# Side-chain changes in a nanobody against a Rhodococcus DUF4440 protein

A site that mixes nonpolar side chains, acidic groups and exposed backbone requires a binder to cover hydrophobic surface without burying polar atoms unpaired. The DUF4440 domain-containing protein from the Rhodococcus erythropolis group posed this problem for a 117-residue nanobody. However plausible, the structures and binding effects described here were computed, not measured.

Target sequence: MTHARTPADLHRLFGGALERRDLEALISLFDDEAVLDMGGELVSGQDNLRDALSAYLALDLTMEISTRSVHESGGIALLAAEWKSAPRTNPSLISEGVSVEVARRQPDGRWLFLVDVPSFGAN

Starting nanobody: DVQLVESGGGVVQPGGSLRLSCVASGYTSGLIVMGWYRQAPGKEREKVAHIIVNSLPIYADSAKGRFTISRDESKNTVYLQMNSLRPEDTAAYYCRAVDILSGREYWGQGTLVTVSS

Here is the predicted structure of the unmutated complex.
């Protein structure tokens, strides 16, 4: 199983898992205490995250994600990425935005998302 | 595009119940998050309850234990069952949906709920 060795690996692994529609790979990128902002609603708890991510996968999106910045101090990183996506069934319906995440390094050296805001500053 | 139409508001006495409905139409496949805000006169609009597809409800503290949100995917409809209503629940209730694909936010016209003796 591929793991994030650096904070930026999280963006690459997330994009890959989404393209493959691999729910288990997606959920594996999130800390047990992670919080996901979904349309302004905070989702926490692994069962809840699984439900939210499963609904997201059902949209069958392409995803281009590019790390914009990484700021690391101790075992905490603040990440930003630019992303662009479209449903495979309607690829001309392009959406784009900026995500902001907090990642936390685990005792085994892996990095996991602790806070994920996929559409930062949207509205 | 997406349109949201609310119904079910009205006048009710304290302790009473109302069920609000919000029907979504148009291109609705990306509406992962749907729910309700409310705004009382002279107050800021506040969250009431939202539901994420696959029946994950999220409630504001003021709604917990009294209000229940549910969604019927086959009818593109979200419901807010409001029980044990109090005068402080008096507000315009607005349906809200977020198209997670575009990040675009949609609002209904609002439905008025008045709780008074």
């Amino acid at each position: 199983m591929t793991h994030a060795r650096t904070p930026a690996d999280l963006h690459r692994l997330f994009g890959g898992a989404l393209e493959r529609r691999d729910l288990e790979a997606l959920i594996s990128l999130f800390d047990d205490e992670a919080v996901l902002d979904m349309g302004g609603e905070l989702v926490s708890g692994q069962d809840n995250l699984r439900d939210a991510l499963s609904a997201y996968l059902a949209l069958d999106l392409t995803m281009e994600i590019s790390t914009r910045s990484v700021h690391e101090s101790g075992g905490i990183a603040l990440l930003a990425a630019e992303w662009k996506s479209a449903p495979r069934t309607n690829p001309s319906l392009i959406s784009e935005g900026v995500s902001v995440e907090v990642a936390r390094r685990q005792p085994d050296g892996r990095w996991l998302f602790l806070v994920d805001v996929p559409s930062f500053g949207a509205n | 595009d997406v349109q949201l139409v609310e119904s079910g508001g009205g006048v009710v006495q304290p302790g009473g119940s109302l069920r609000l409905s919000c029907v979504a139409s148009g291109y609705t496949s990306g509406l992962i998050v749907m729910g309700w805000y409310r705004q009382a006169p002279g107050k800021e609009r506040e969250k009431v309850a939202h539901i994420i597809v696959n029946s994950l409800p999220i409630y504001a503290d003021s709604a917990k234990g009294r209000f229940t949100i549910s969604r019927d995917e086959s009818k593109n409809t979200v419901y807010l069952q409001m029980n044990s209503l109090r005068p402080e629940d008096t507000a315009a209730y607005y349906c809200r949906a977020v198209d997670i694909l575009s990040g675009r936010e949609y609002w209904g016209q609002g439905t008025l709920v008045t709780v008074s003796s």

In the starting model, binder I32, V53, I100 and L101 lay against a helical patch formed by target A55, Y56 and L59. Binder K47, H50 and R96 made polar contacts along target G39, G40 and E41.

## Round 1: N to Y at position 54

The prediction for N to Y at position 54, in CDR2, was that binding held steady. Neither side chain made a lasting contact with the target, so the ring apparently added nothing, and asparagine was retained.

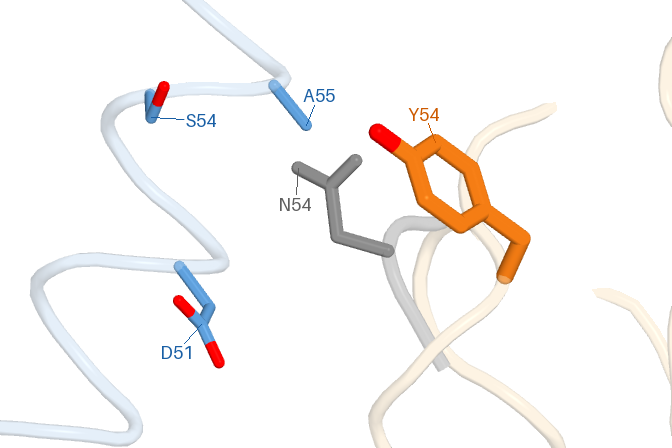
N to Y at position 54 with target D51, S54 and A55; the old side chain is gray, the new one orange and target residues blue. Throughout, dashed lines are the polar contacts of just the one model drawn; the text counts only contacts that most of the models share.

## Round 2: Y to M at position 27

After Y to M at position 27, in CDR1, the predicted affinity was about the same. Both residues rested against target L93, suggesting that a flexible thioether could supply this nonpolar contact as well as a ring. Tyrosine stayed.

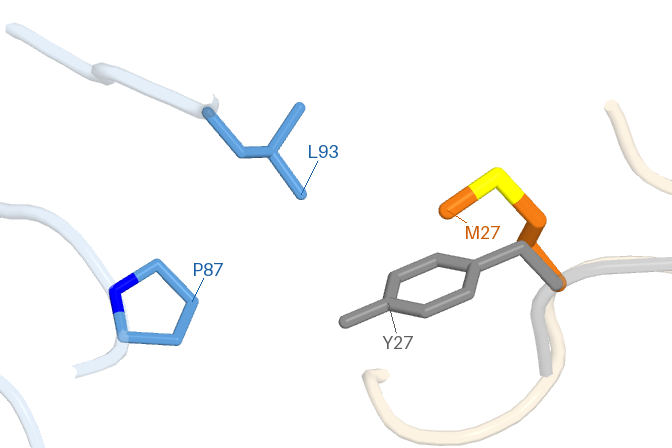
Y to M at position 27, with target P87 and L93.

## Round 3: I to L at position 100

Our model suggested that I to L at position 100, in CDR3, had little effect on recognition. Leucine kept target Y56 and exchanged M38 for L59, while binder I32 lost L59. The isomer seemed merely to redistribute hydrophobic contact and was not adopted.

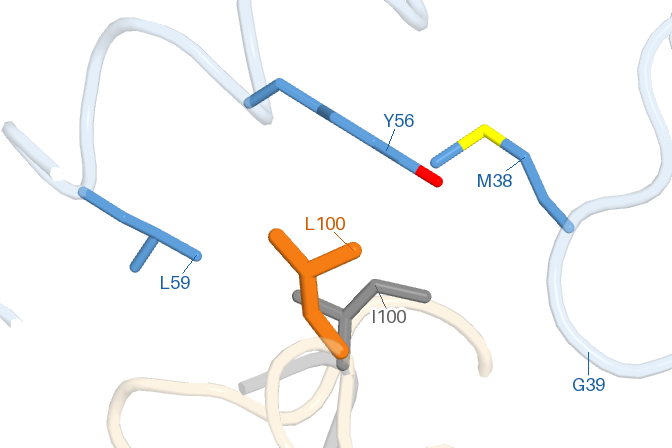
I to L at position 100, with target M38, G39, Y56 and L59.

## Round 4: I to H at position 58

With I to H at position 58, the target was predicted to be engaged about as well as by the best design so far. This CDR2 isoleucine only grazed target E41, L42 and V43, and histidine found no stable partner. Binder K47 lost its hydrogen bond to the target G40 backbone at no evident cost. Isoleucine remained.

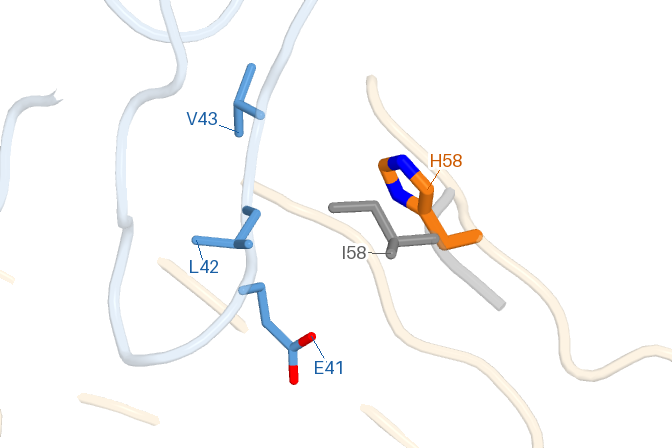
I to H at position 58, with target E41, L42 and V43.

## Round 5: L to M at position 101

For L to M at position 101, in CDR3, the computed result was essentially unchanged binding. Methionine preserved contact with target L61 and reached P87 instead of L59, apparently an even trade of nonpolar partners. The change was set aside.

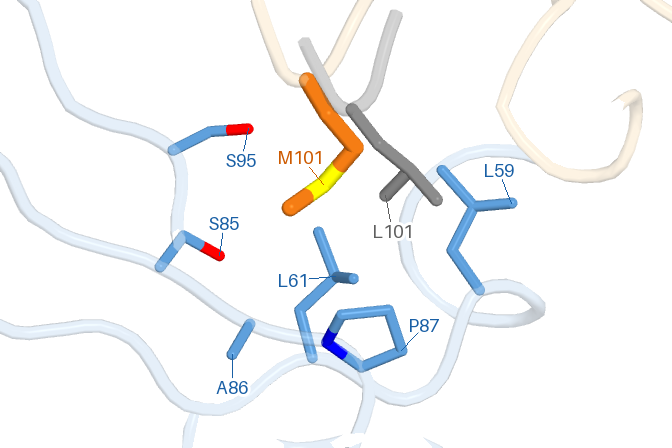
L to M at position 101, with target residues including L59, L61 and P87.

## Round 6: L to F at position 101

After L to F at position 101, the modelled affinity stayed about level. Phenylalanine also kept target L61 and traded L59 for P87, and its backbone formed a hydrogen bond to target S95. The ring was accommodated without clear benefit, so leucine stayed.

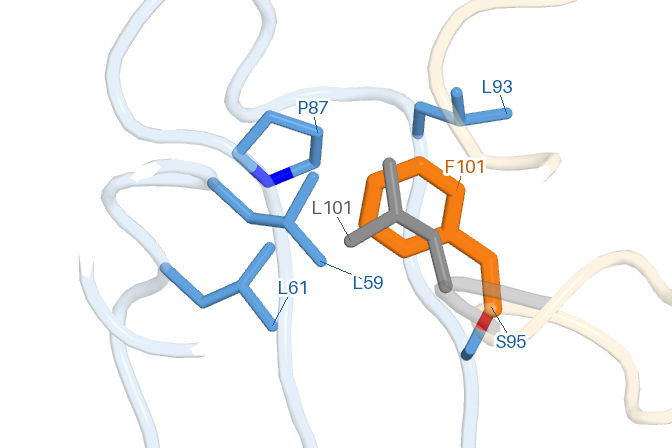
L to F at position 101, with target L59, L61, P87, L93 and S95.

## Round 7: S to Y at position 29

Our model suggested that S to Y at position 29, in CDR1, enhanced recognition. Serine had only brushed target L59. Tyrosine lay against L59, P87 and L93 and hydrogen-bonded to the L59 backbone, while binder I100 also gained contact with L59.

The ring probably bridged the target's helix and neighboring nonpolar residues, offering a hydroxyl at a distance serine could not reach. The change was carried forward.

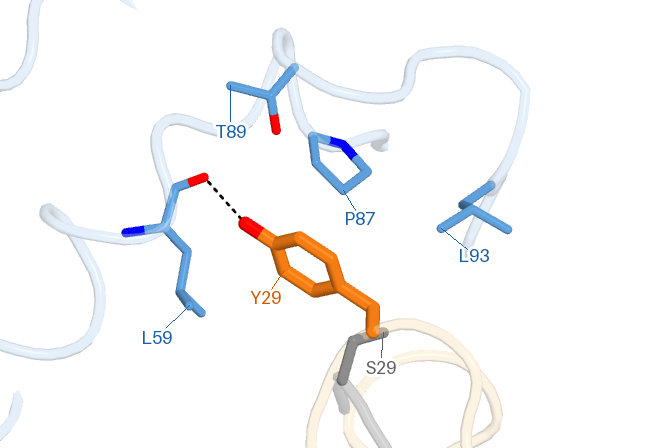
S to Y at position 29, with the old binder laid onto the new pose beside target L59, P87, T89 and L93.

## Round 8: L to K at position 56

With L to K at position 56, in CDR2, predicted engagement roughly matched that of the best design so far. Lysine gave up leucine's contacts with target V43 and N48. Binder V53 lost target A55, while binder N54 gained target D51. The contacts did not clearly explain why these losses were tolerated. Leucine was retained.

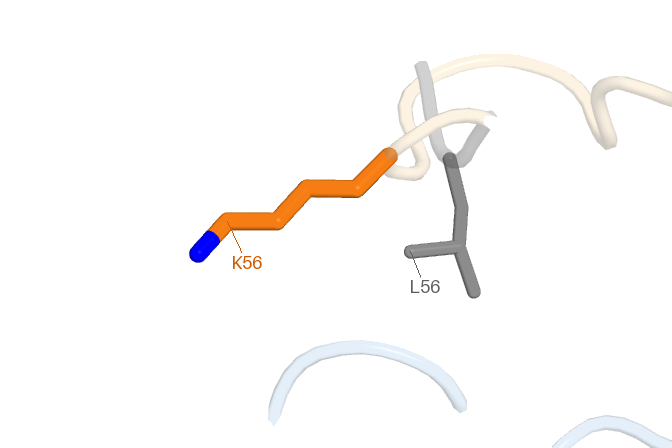
L to K at position 56, with the old binder laid onto the new pose and no target residue close enough to draw.

## Round 9: H to K at position 50

The prediction for H to K at position 50, in CDR2, was that binding deteriorated. A salt bridge replaced histidine's hydrogen bond to target E41, and binder L56 lost target V43. Binder K47 had paired with E41 from the start, so another positive charge may not have repaid the cost of shedding water. Histidine stayed.

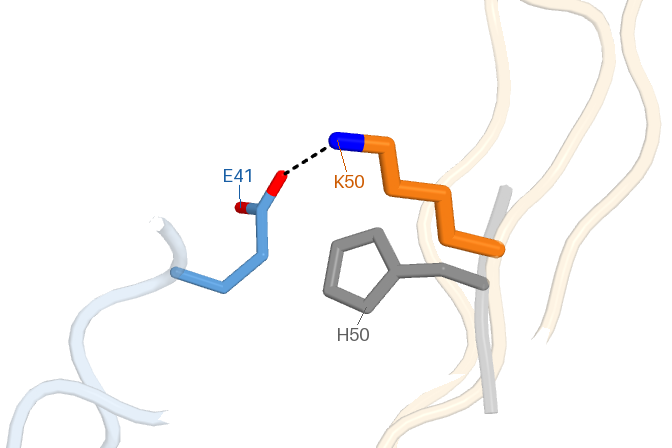
H to K at position 50, with target E41.

## Round 10: S to M at position 55

After S to M at position 55, in CDR2, the predicted affinity was higher. Serine had no lasting contact, whereas methionine reached target V43 on a strand and N48, D51 and A52 on a helix. Its long, flexible side chain plausibly filled space between them.

Elsewhere, binder Y29, N54 and L101 gained target S95, D51 and W83, respectively, while binder I52, V53 and L56 lost target M38, A55 and V43. This rearrangement may also have contributed. The change was carried forward alongside Y29.

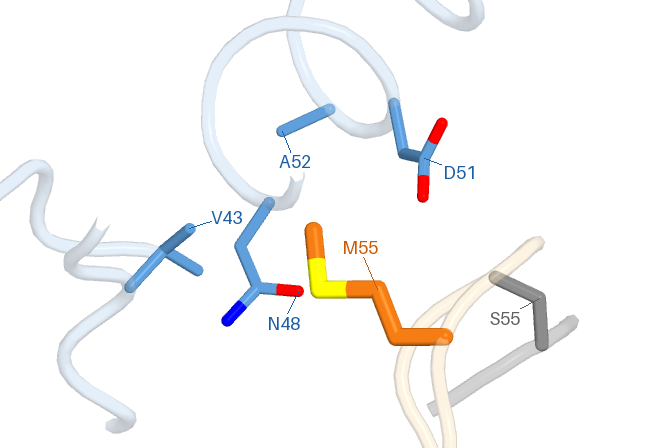
S to M at position 55, with the old binder laid onto the new pose beside target V43, N48, D51 and A52.

## Round 11: I to T at position 100

Our model suggested that I to T at position 100 left recognition about the same. Isoleucine by then touched target A55, Y56 and L59, and its backbone hydrogen-bonded to Y56. Threonine kept contact with Y56 and L59 but lost A55 and that bond, and binder M55 lost target A52. The smaller, polar residue was tolerated but not adopted.

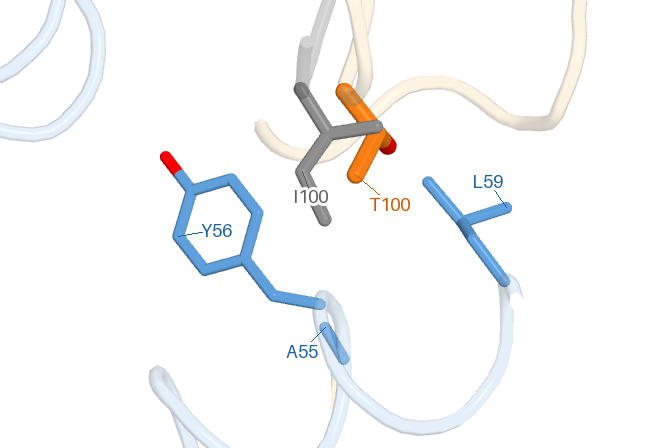
I to T at position 100, with target A55, Y56 and L59.

## Round 12: N to R at position 54

With N to R at position 54, the target was predicted to be engaged less well than by the best design so far. Arginine kept target D51 and added S54 and A55, but formed no salt bridge, and binder Y27 lost target L93. An unpaired charge may have outweighed the broader contact. Asparagine remained.

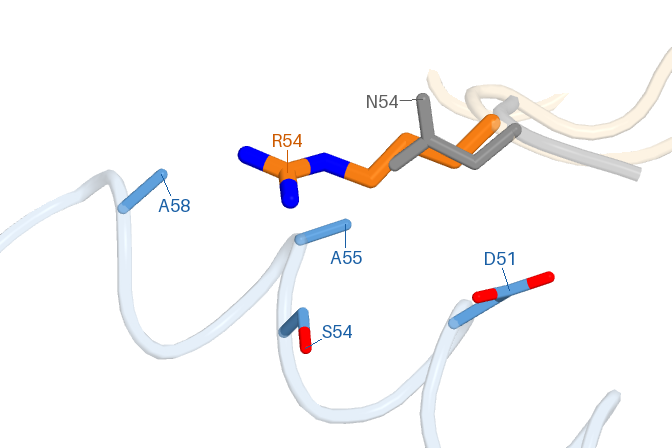
N to R at position 54, with target D51, S54, A55 and A58.

## Round 13: I to E at position 52

For I to E at position 52, in CDR2, the computed result was far poorer binding. Isoleucine had lightly touched target E41 and V43. The glutamate variant could not be placed reliably on the target, so repulsion from E41 was only a possible explanation. The change was discarded.

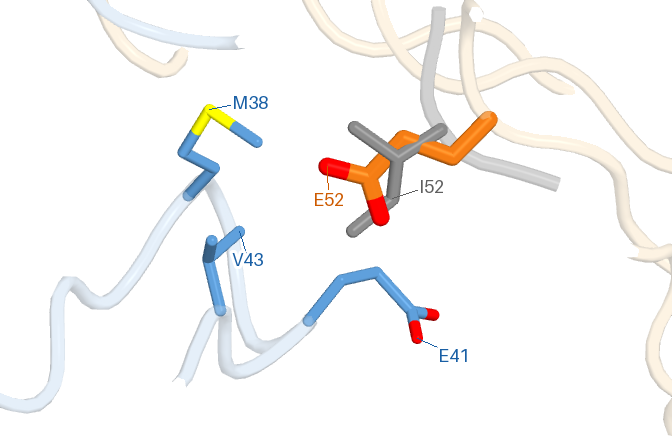
I to E at position 52, with target M38, E41 and V43.

## Round 14: L to I at position 101

After L to I at position 101, the predicted affinity was much lower. Leucine had contacted target L61, W83, S85 and S95, with its backbone hydrogen-bonded to S119. Isoleucine instead met L59, L61 and P87.

Binder Y29 lost target S95 and a hydrogen bond it had by then formed to the L93 backbone, and contact with target M38 passed from binder V33 to I52. Branching next to the backbone may have kept residue 101 from settling as leucine did. Leucine stayed.

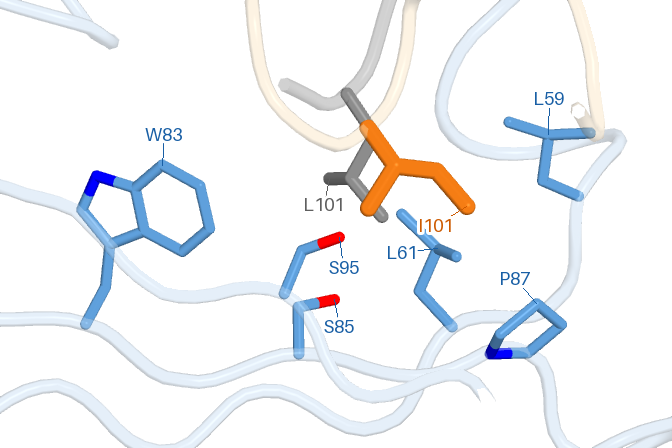
L to I at position 101, with target L59, L61, W83, S85, P87 and S95.

## Round 15: I to P at position 100

Our model suggested that I to P at position 100 hindered recognition. Proline kept target L59 but lost A55 and Y56, including the backbone hydrogen bond. In CDR1, binder I32 gained target A55 and Y56, binder T28 replaced Y27 against target L93, and binder Y29 lost its L93 hydrogen bond and S95 contact. Proline's constrained backbone may have displaced both loops, and the change was dropped.

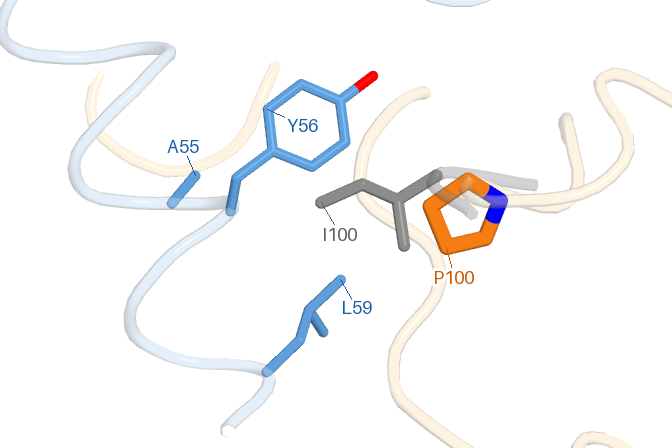
I to P at position 100, with target A55, Y56 and L59.

## Round 16: I to V at position 100

With I to V at position 100, predicted engagement was far worse than for the best design so far. Valine touched target Y56 and L59 but lost A55 and the backbone hydrogen bond. Binder Y29 lost its bond to target L93, binder L101 lost target W83, and target M38 passed from binder V33 to I52.

Similarly sized threonine had been tolerated with the same direct partners, so shortening alone could not explain the result; the losses elsewhere may have mattered more. Isoleucine was retained.

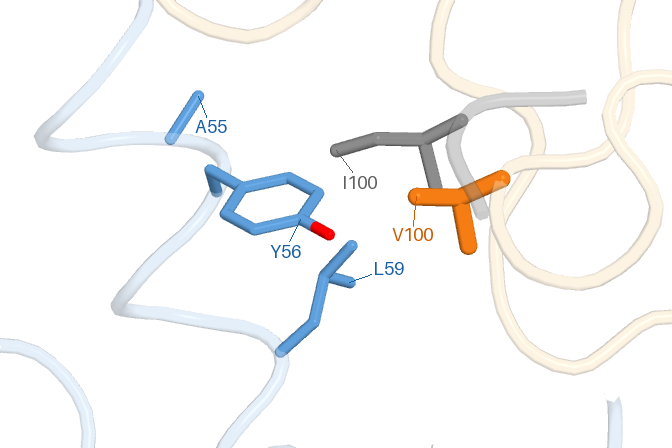
I to V at position 100, with target A55, Y56 and L59.

## Round 17: I to L at position 32

The prediction for I to L at position 32, in CDR1, was that binding improved. Leucine kept target M38 and added Y56, perhaps because branching farther from the backbone suited the space between them. Binder L101 gained target P87 and L93 and a backbone hydrogen bond to S95. Binder Y27 lost target L93, and binder Y29 lost its L93 hydrogen bond and S95 contact, so these appeared dispensable. The change was kept.

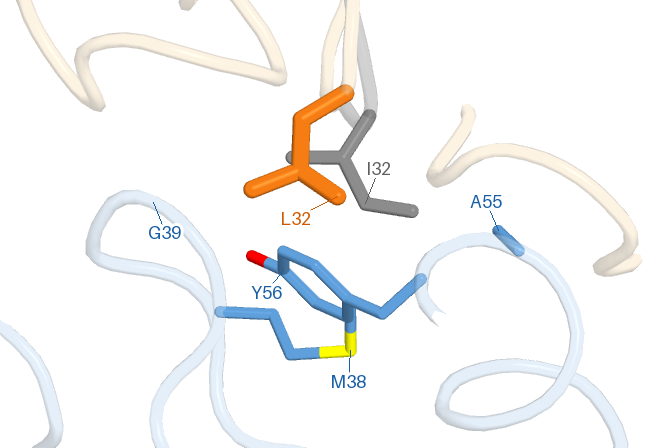
I to L at position 32, with target M38, G39, A55 and Y56.

## The resulting design and the target's preferences

The best design overall combined S to Y at position 29, I to L at position 32 and S to M at position 55. Its predicted binding was far better than that of the starting nanobody, with moderate confidence in the modelled interface.

Final nanobody: DVQLVESGGGVVQPGGSLRLSCVASGYTYGLLVMGWYRQAPGKEREKVAHIIVNMLPIYADSAKGRFTISRDESKNTVYLQMNSLRPEDTAAYYCRAVDILSGREYWGQGTLVTVSS

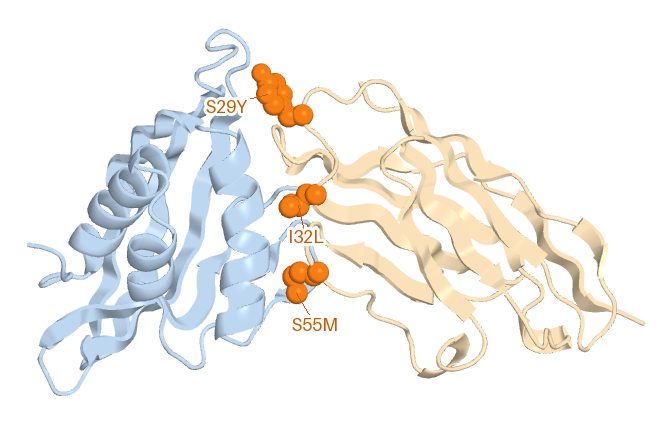
The final complex, with the target pale blue, the binder pale orange and side chains that differ from the start as orange spheres.

The predictions favored large, mostly nonpolar side chains that spanned neighboring parts of the target. Binder Y29 covered target L59, P87 and L93 and finally hydrogen-bonded to T89, binder L32 joined target M38 and Y56, and binder M55 joined target V43 and N48. Binder I100 and L101 extended this cover over target A55, L59, P87 and L93.

Polar partners completed the modelled interface. Target E41 received a hydrogen bond from binder Y37 and salt bridges from K47 and R96, with H50 and I52 alongside, while binder N54 hydrogen-bonded to target S54 and the D51 backbone.

The predictions disfavored new charges near these acidic residues: lysine at binder position 50, glutamate at 52 and arginine at 54. They also argued against proline or valine at 100 and isoleucine at 101, where hydrophobic character alone was not enough.